The target is the ulcer-associated gene restriction endonuclease of Helicobacter pylori.

Target sequence: MRLVVWRWVYHNLYFRRFIMAVVIKVVNGKIQEYENGIHKRTYGSNIVAADTDGHIVAAVTAKGRIEEYENGIHKRTYGSNIVAADTDGHIVAAVTAKGRIEEYENGIHKRTYGSNAVNVQVSGGVVAVTTSKGKVEEYKNGIHKRTY

Starting nanobody, numbered sequentially along the chain: QVQLQESGGGLVQAGGSLRLSCAASERLDLGYVVGWFRQGPGKEREFAAAILLALNPTYYADSVKGRFTISRDNDKNTVYLQMNSLKPDDTAVYYCAANEYSKGFNFLKPEDYAYWGQGTQVTVSS

Backbone model:
Amino acid sequence: MRLVVWRWVYHNLYFRRFIMAVVIKVVNGKIQEYENGIHKRTYGSNIVAADTDGHIVAAVTAKGRIEEYENGIHKRTYGSNIVAADTDGHIVAAVTAKGRIEEYENGIHKRTYGSNAVNVQVSGGVVAVTTSKGKVEEYKNGIHKRTY
Amino acid sequence: QVQLQESGGGLVQAGGSLRLSCAASERLDLGYVVGWFRQGPGKEREFAAAILLALNPTYYADSVKGRFTISRDNDKNTVYLQMNSLKPDDTAVYYCAANEYSKGFNFLKPEDYAYWGQGTQVTVSS
Repeated sequence: MRLVVWRWVYHNLYFRRFIMAVVIKVVNGKIQEYENGIHKRTYGSNIVAADTDGHIVAAVTAKGRIEEYENGIHKRTYGSNIVAADTDGHIVAAVTAKGRIEEYENGIHKRTYGSNAVNVQVSGGVVAVTTSKGKVEEYKNGIHKRTY
Repeated sequence: QVQLQESGGGLVQAGGSLRLSCAASERLDLGYVVGWFRQGPGKEREFAAAILLALNPTYYADSVKGRFTISRDNDKNTVYLQMNSLKPDDTAVYYCAANEYSKGFNFLKPEDYAYWGQGTQVTVSS
């Protein structure tokens, strides 16, 4: 099982799901949102990267801000010097240009941690940080859990 | 389709400097990362430096940190690698690579890059 177009892994052995595959891509500084291969909406400006949990979109602007969208509607803007971000729908974890992780809930900064961070993935409250030394560091609620 | 072309390689004596250029066939989106990799004789291709085009943060392998500087010129679609204080161990074919900086992308890994130049030889004599 590999979710080539999904950011999150879904797995449920008890029933086959008719889950609408929500895919976003960034084209010419805008977010293009698709459901099951059908274009639904285009929004945002000056976007350089974006990720989604299938509902909330966390986007990074060229000026290093996080913009959160829901159903194509801008909800909030926050953060500074951000180069990457991901969301599980509950938290947003962001990588700063200085290699730290900043964690937010509803646009409110909760904690800063990590070092040498270059990328981030979030699933189920677990923040997986890719470092410039080629390691992955996992955190939950800002507490280091493992490195591999 | 992005095409990358390296230039600026050559023969240089230890302690010398070279500036490599990586020219892209088209303007790269700010969502891209550009990396430099090198492959010395009998060695595997290894990471040297990278720059994210948004905000221009830079990253270096420990073996080159403080001696190499990666930079870009957006007007010329070109990324540079300034190499100072060169050592014989820096002798390698240097490759420019590029990719979209997406979720899960690891800029240290050559296999994560979709676009590659053909390489330029750098030879550092003692």

All structures and binding effects here are computed, and however plausible, none has been measured.

## Variant 1

What does Y101→F do in the binder's CDR3?

Result: It is predicted to strengthen binding and becomes the reference. The ring still rests against target N119, but removing the hydroxyl costs a hydrogen bond to the backbone of target V118. Binder L55 and L108 also lose some contact, so the contacts do not explain the gain.

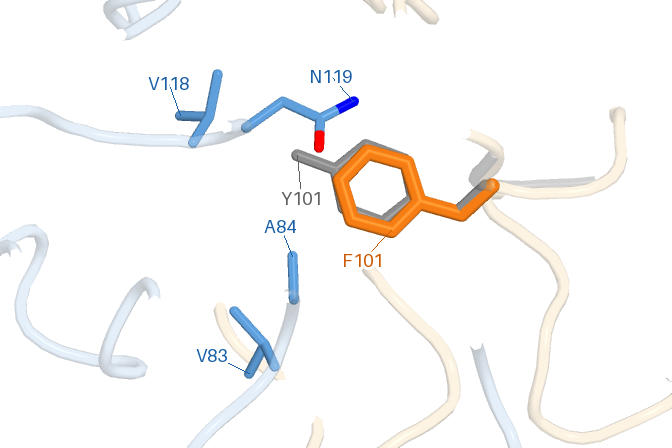
Y101→F near target V118 and N119, with the old side chain gray, the new one orange and target residues blue. In every panel, a dashed line is a polar contact in that particular model; the text counts only contacts that most of the models share.

## Variant 2

How does L55→F + Y59→F + N106→R fare?

Result: The combination is predicted to weaken binding greatly. In the reference, binder L55 lies against target N81 and V83, Y59 against target V118, and N106 against target T130. The variant yields no reliable complex, leaving the responsible substitution unknown.

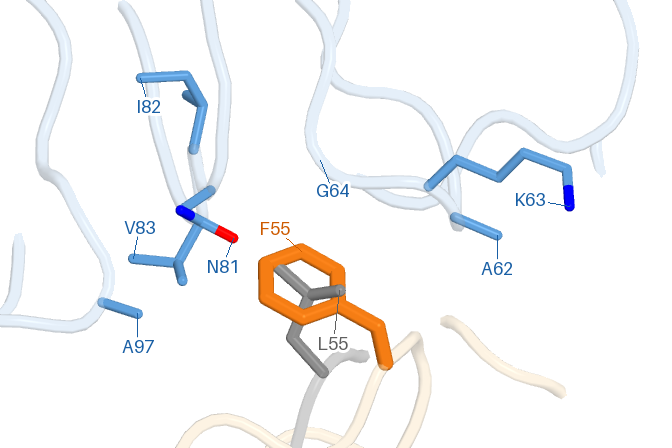
L55→F among target residues including N81, V83 and A97.

## Variant 3

What follows from P57→K + Y59→F + L108→R?

Result: Much weaker binding is predicted, with no dependable placement on the target. Binder P57 normally touches target A97, and L108 meets target K133 and G134. Arginine might repel that lysine, but Y59→F, shared with variant 2, is also a suspect.

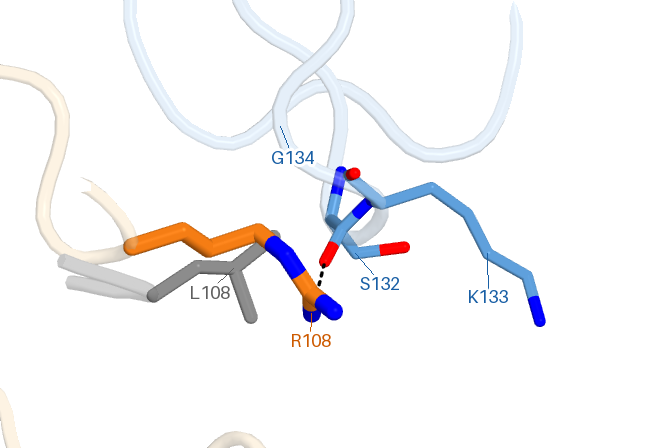
L108→R beside target S132, K133 and G134.

## Variant 4

What happens with F105→V + N106→E in CDR3?

Result: This pair is predicted to weaken binding sharply, and its binding mode is unresolved. In the reference, the backbone of binder F105 hydrogen-bonds to target N119, while N106 touches target T130. Valine could make the same bond, so an altered loop shape or the added charge may be responsible.

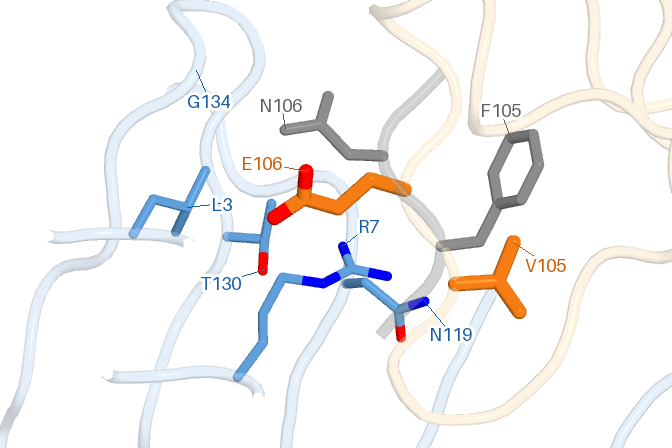
F105→V + N106→E near target N119, T130 and G134.

## Variant 5

What is the effect of S102→T?

Result: Predicted binding is essentially unchanged, and the reference stays. Serine and threonine both hydrogen-bond to target N119 through their backbone, which may be why the added methyl matters little. Binder L108 loses contact with target G134.

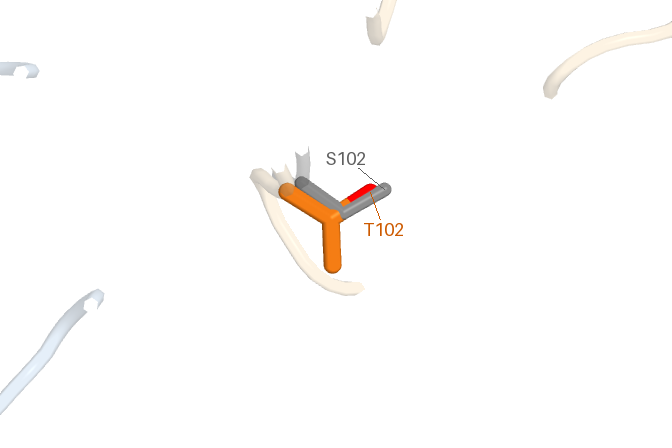
S102→T, with no target residue close enough to be drawn.

## Variant 6

How does the binder respond to K103→L + G104→H + L108→F?

Result: Binding is predicted to weaken severely, and no credible complex emerges. Binder K103 ordinarily lies against target D51, D86 and Q121, forming a salt bridge with D86. Leucine cannot pair with an acid, a plausible cost, though the larger residues at 104 and 108 could contribute.

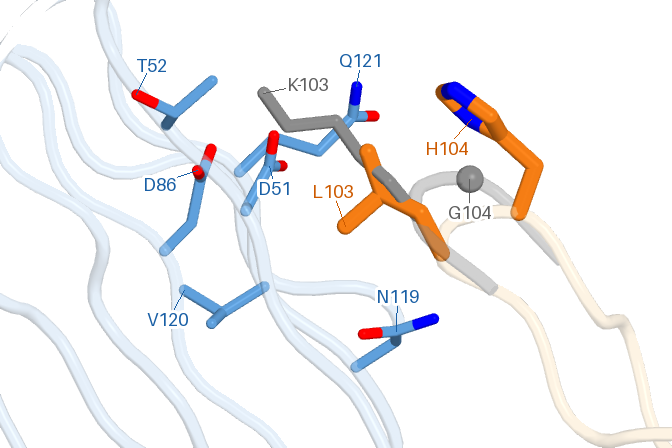
K103→L + G104→H near target D51, D86, N119 and Q121.

## Variant 7

What does L52→R + G104→Y do across CDR2 and CDR3?

Result: Together they are predicted to strengthen binding, giving a new reference. Arginine keeps leucine's contact with target V83 and adds a hydrogen bond to its backbone. Tyrosine settles against target Q121, which glycine only grazed. Binder K103 gains a salt bridge to target D51 and a backbone hydrogen bond to target N119, while L108 draws away from the target. Either substitution could supply the benefit.

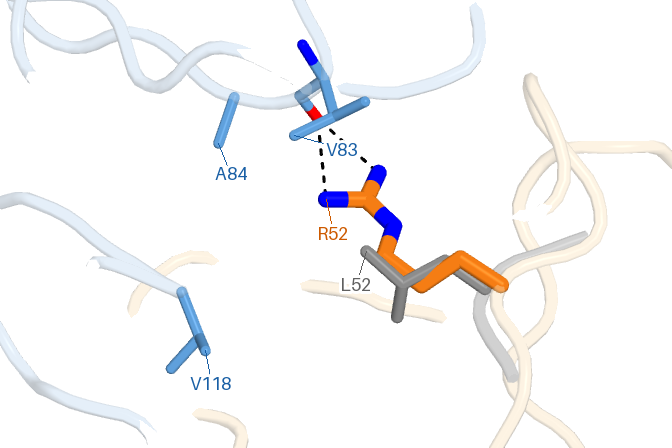
L52→R beside target V83, A84 and V118.

## Variant 8

How do the two tyrosines of G31→Y + S102→Y fare?

Result: They are predicted to weaken binding greatly. Binder Y31 in CDR1 reaches target V48, and Y102 keeps its backbone bond to target N119, but F105 loses its own bond to that residue. The added bulk may disturb how CDR3 sits.

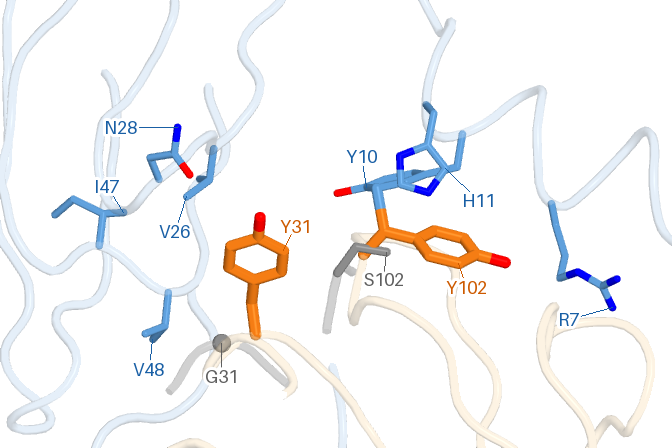
G31→Y + S102→Y near target residues including R7, V26 and V48.

## Variant 9

What comes of L30→P + F105→V?

Result: The pair is predicted to weaken binding. Binder position 30 shifts from target A62 to V48, and V105 preserves the backbone bond to target N119. Binder K103 loses its salt bridge to target D51, although it regains contact with target D86. The lost charge pair may matter, but neither substitution is isolated.

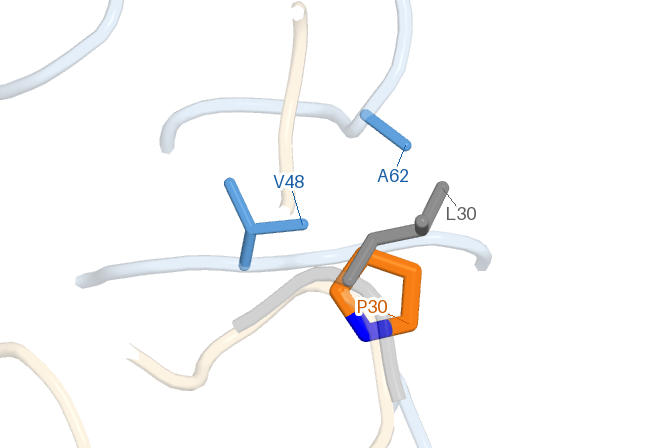
L30→P near target V48 and A62.

## Variant 10

What does L30→I do alone?

Result: This conservative substitution is predicted to weaken binding substantially. Isoleucine keeps the contact with target A62 and adds target V48, so the contacts offer no explanation. Its branching next to the backbone might suit CDR1 poorly.

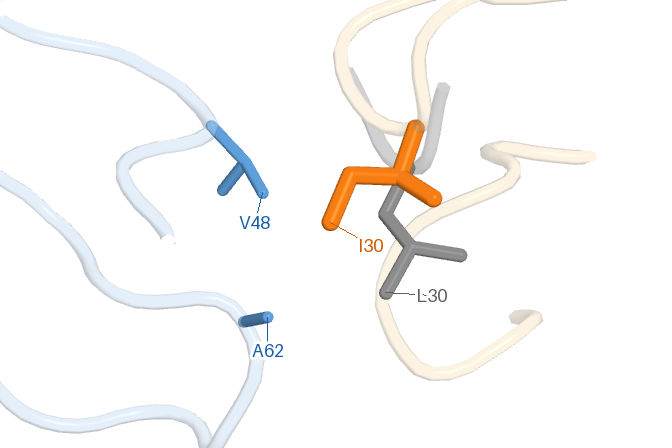
L30→I beside target V48 and A62.

## Variant 11

What happens with G31→R + R52→K + F105→L?

Result: The prediction is far weaker binding, without a trustworthy arrangement of the complex. The shorter lysine may miss the hydrogen bond from binder R52 to the backbone of target V83. Arginine at 31 also puts bulk and charge near nonpolar target V48, and the role of F105→L is unknown.

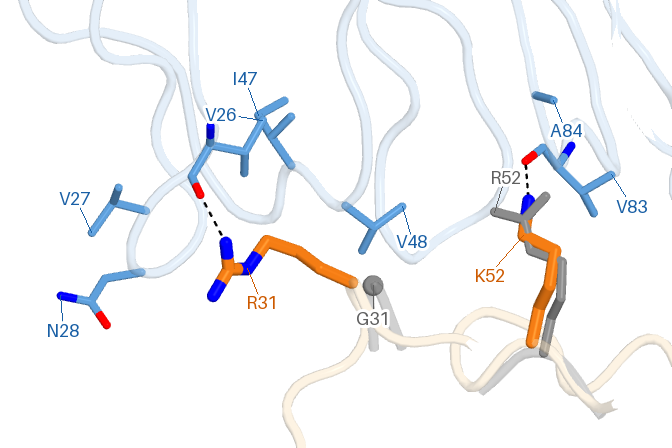
G31→R + R52→K near target V26, V48 and V83.

## Variant 12

What is the effect of G31→A + E100→Q?

Result: These are predicted to strengthen binding, and both enter the reference. Alanine's methyl meets target V48, which glycine scarcely reached. Glutamine hydrogen-bonds to the backbone of target V26, where glutamate made only glancing contact. A small nonpolar group and a neutral hydrogen-bond donor plausibly suit these sites, though their shares cannot be separated.

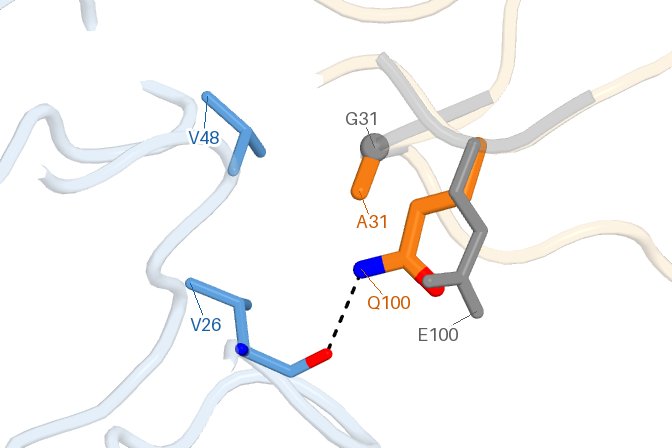
G31→A + E100→Q beside target V26 and V48.

## Variant 13

How does L30→D + S102→T + F107→L compare?

Result: The trio is predicted to strengthen binding and becomes the reference. Binder D30 contacts target A62, from which leucine had drifted, and T102 retains the backbone bond to target N119. L107 keeps target V118 but gives up target S132. Binder F101 now reaches V118 and K103 adds a backbone bond to target Q121, while Q100 loses its bond to target V26. Since S102→T was neutral earlier, the other substitutions seem likelier contributors.

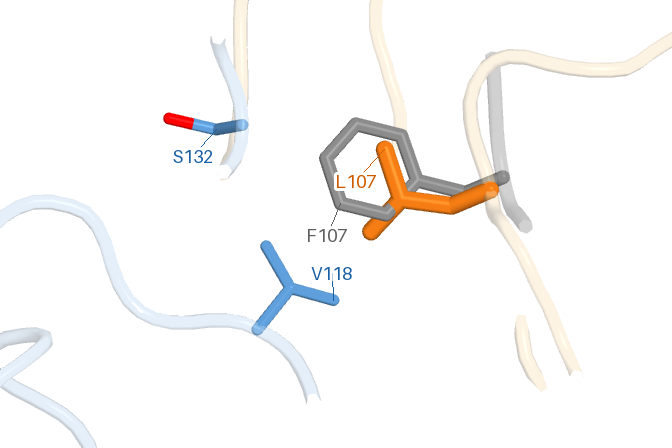
F107→L near target V118 and S132.

## Variant 14

What follows from R52→F + Y104→V?

Result: Binding is predicted to weaken markedly. Phenylalanine still touches target V83 but cannot hydrogen-bond to its backbone, and valine hardly reaches target Q121. Binder K103 also loses its backbone bond to Q121, and L55 and F101 lose packing. These losses apparently outweigh the restored bond from binder Q100 to target V26.

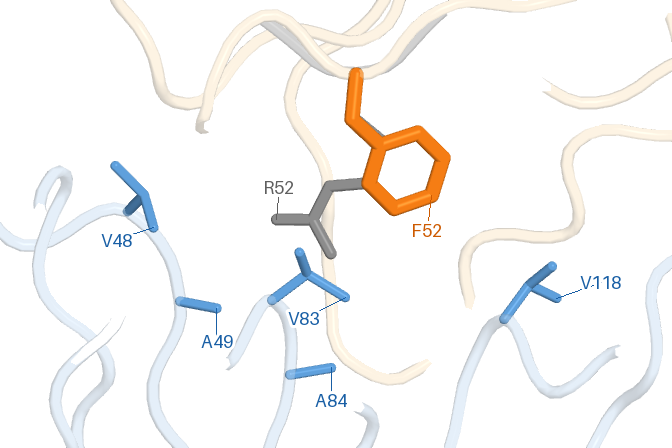
R52→F among target V48, V83, A84 and V118.

## Variant 15

What does Y59→H + K103→Y do?

Result: It is predicted to weaken binding. Histidine maintains contact with target V118. Tyrosine at 103 keeps the backbone bonds to target N119 and Q121 but cannot form the salt bridge with target D51, suggesting that the charge matters. Binder F101 and Y104 also lose contact with target V118 and Q121, respectively.

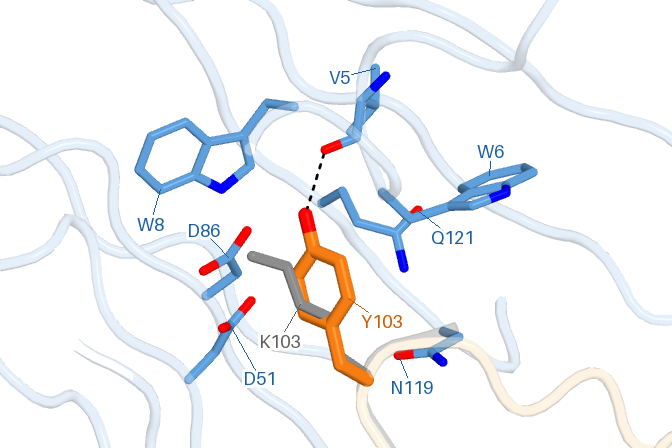
K103→Y near target D51, D86, N119 and Q121.

## Variant 16

How does R52→I + L108→H fare?

Result: Weaker binding is predicted. Histidine hydrogen-bonds to the backbone of target S132 and G134, a loop that leucine merely brushed. Isoleucine, however, loses both the packing and the hydrogen bond at target V83, and binder K103 loses its backbone bond to target Q121. Those losses may mask any benefit from histidine.

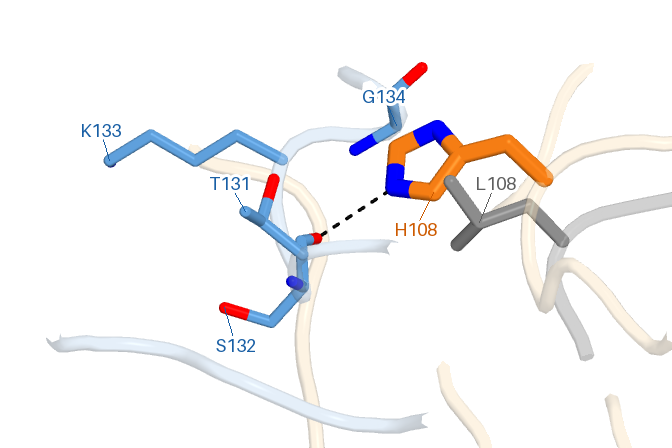
L108→H beside target S132, K133 and G134.

## The best design

Variant 13 is the best overall, with a confidently modelled interface and much stronger predicted binding than the starting nanobody. It carries L30→D + G31→A + L52→R + E100→Q + Y101→F + S102→T + G104→Y + F107→L.

Final sequence: QVQLQESGGGLVQAGGSLRLSCAASERLDDAYVVGWFRQGPGKEREFAAAIRLALNPTYYADSVKGRFTISRDNDKNTVYLQMNSLKPDDTAVYYCAANQFTKYFNLLKPEDYAYWGQGTQVTVSS

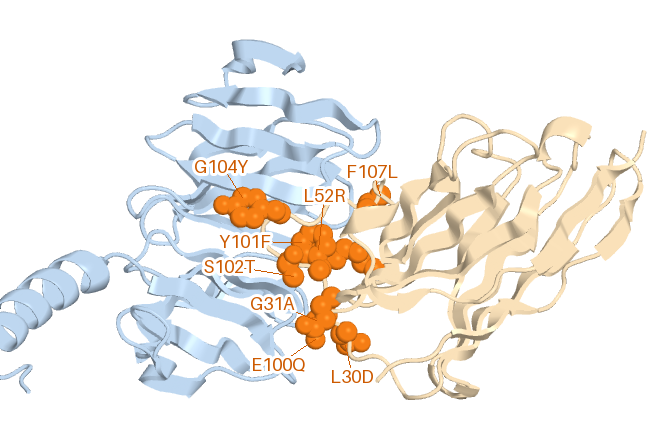
The whole final complex, with the target pale blue, the binder pale orange and side chains that differ from the start as orange spheres.

## What does this target want from a binder?

The predictions favor a CDR3 whose backbone, at positions 102, 103 and 105, hydrogen-bonds to target N119, with K103 also bonding to target Q121. Among side chains, they favor lysine at 103 facing target D51 and D86, phenylalanine over tyrosine at 101, and serine or threonine at 102. Y104 against target Q121 and L107 against target V118 complete the preferred loop.

In CDR2, the models favor arginine at 52, able to reach the backbone of target V83, with L55, P57 and Y59 covering target V83, A97 and V118. In CDR1, the best design has aspartate at 30 and a small alanine at 31, next to target A62 and V48. Framework D62 forms a salt bridge with target K133.

The predictions disfavor isoleucine at 30, along with combinations that replace R52, K103 or F105, alter Y59 or N106, or put bulky residues at 31 or 102. Most of those substitutions appear only in groups, so their individual effects remain uncertain.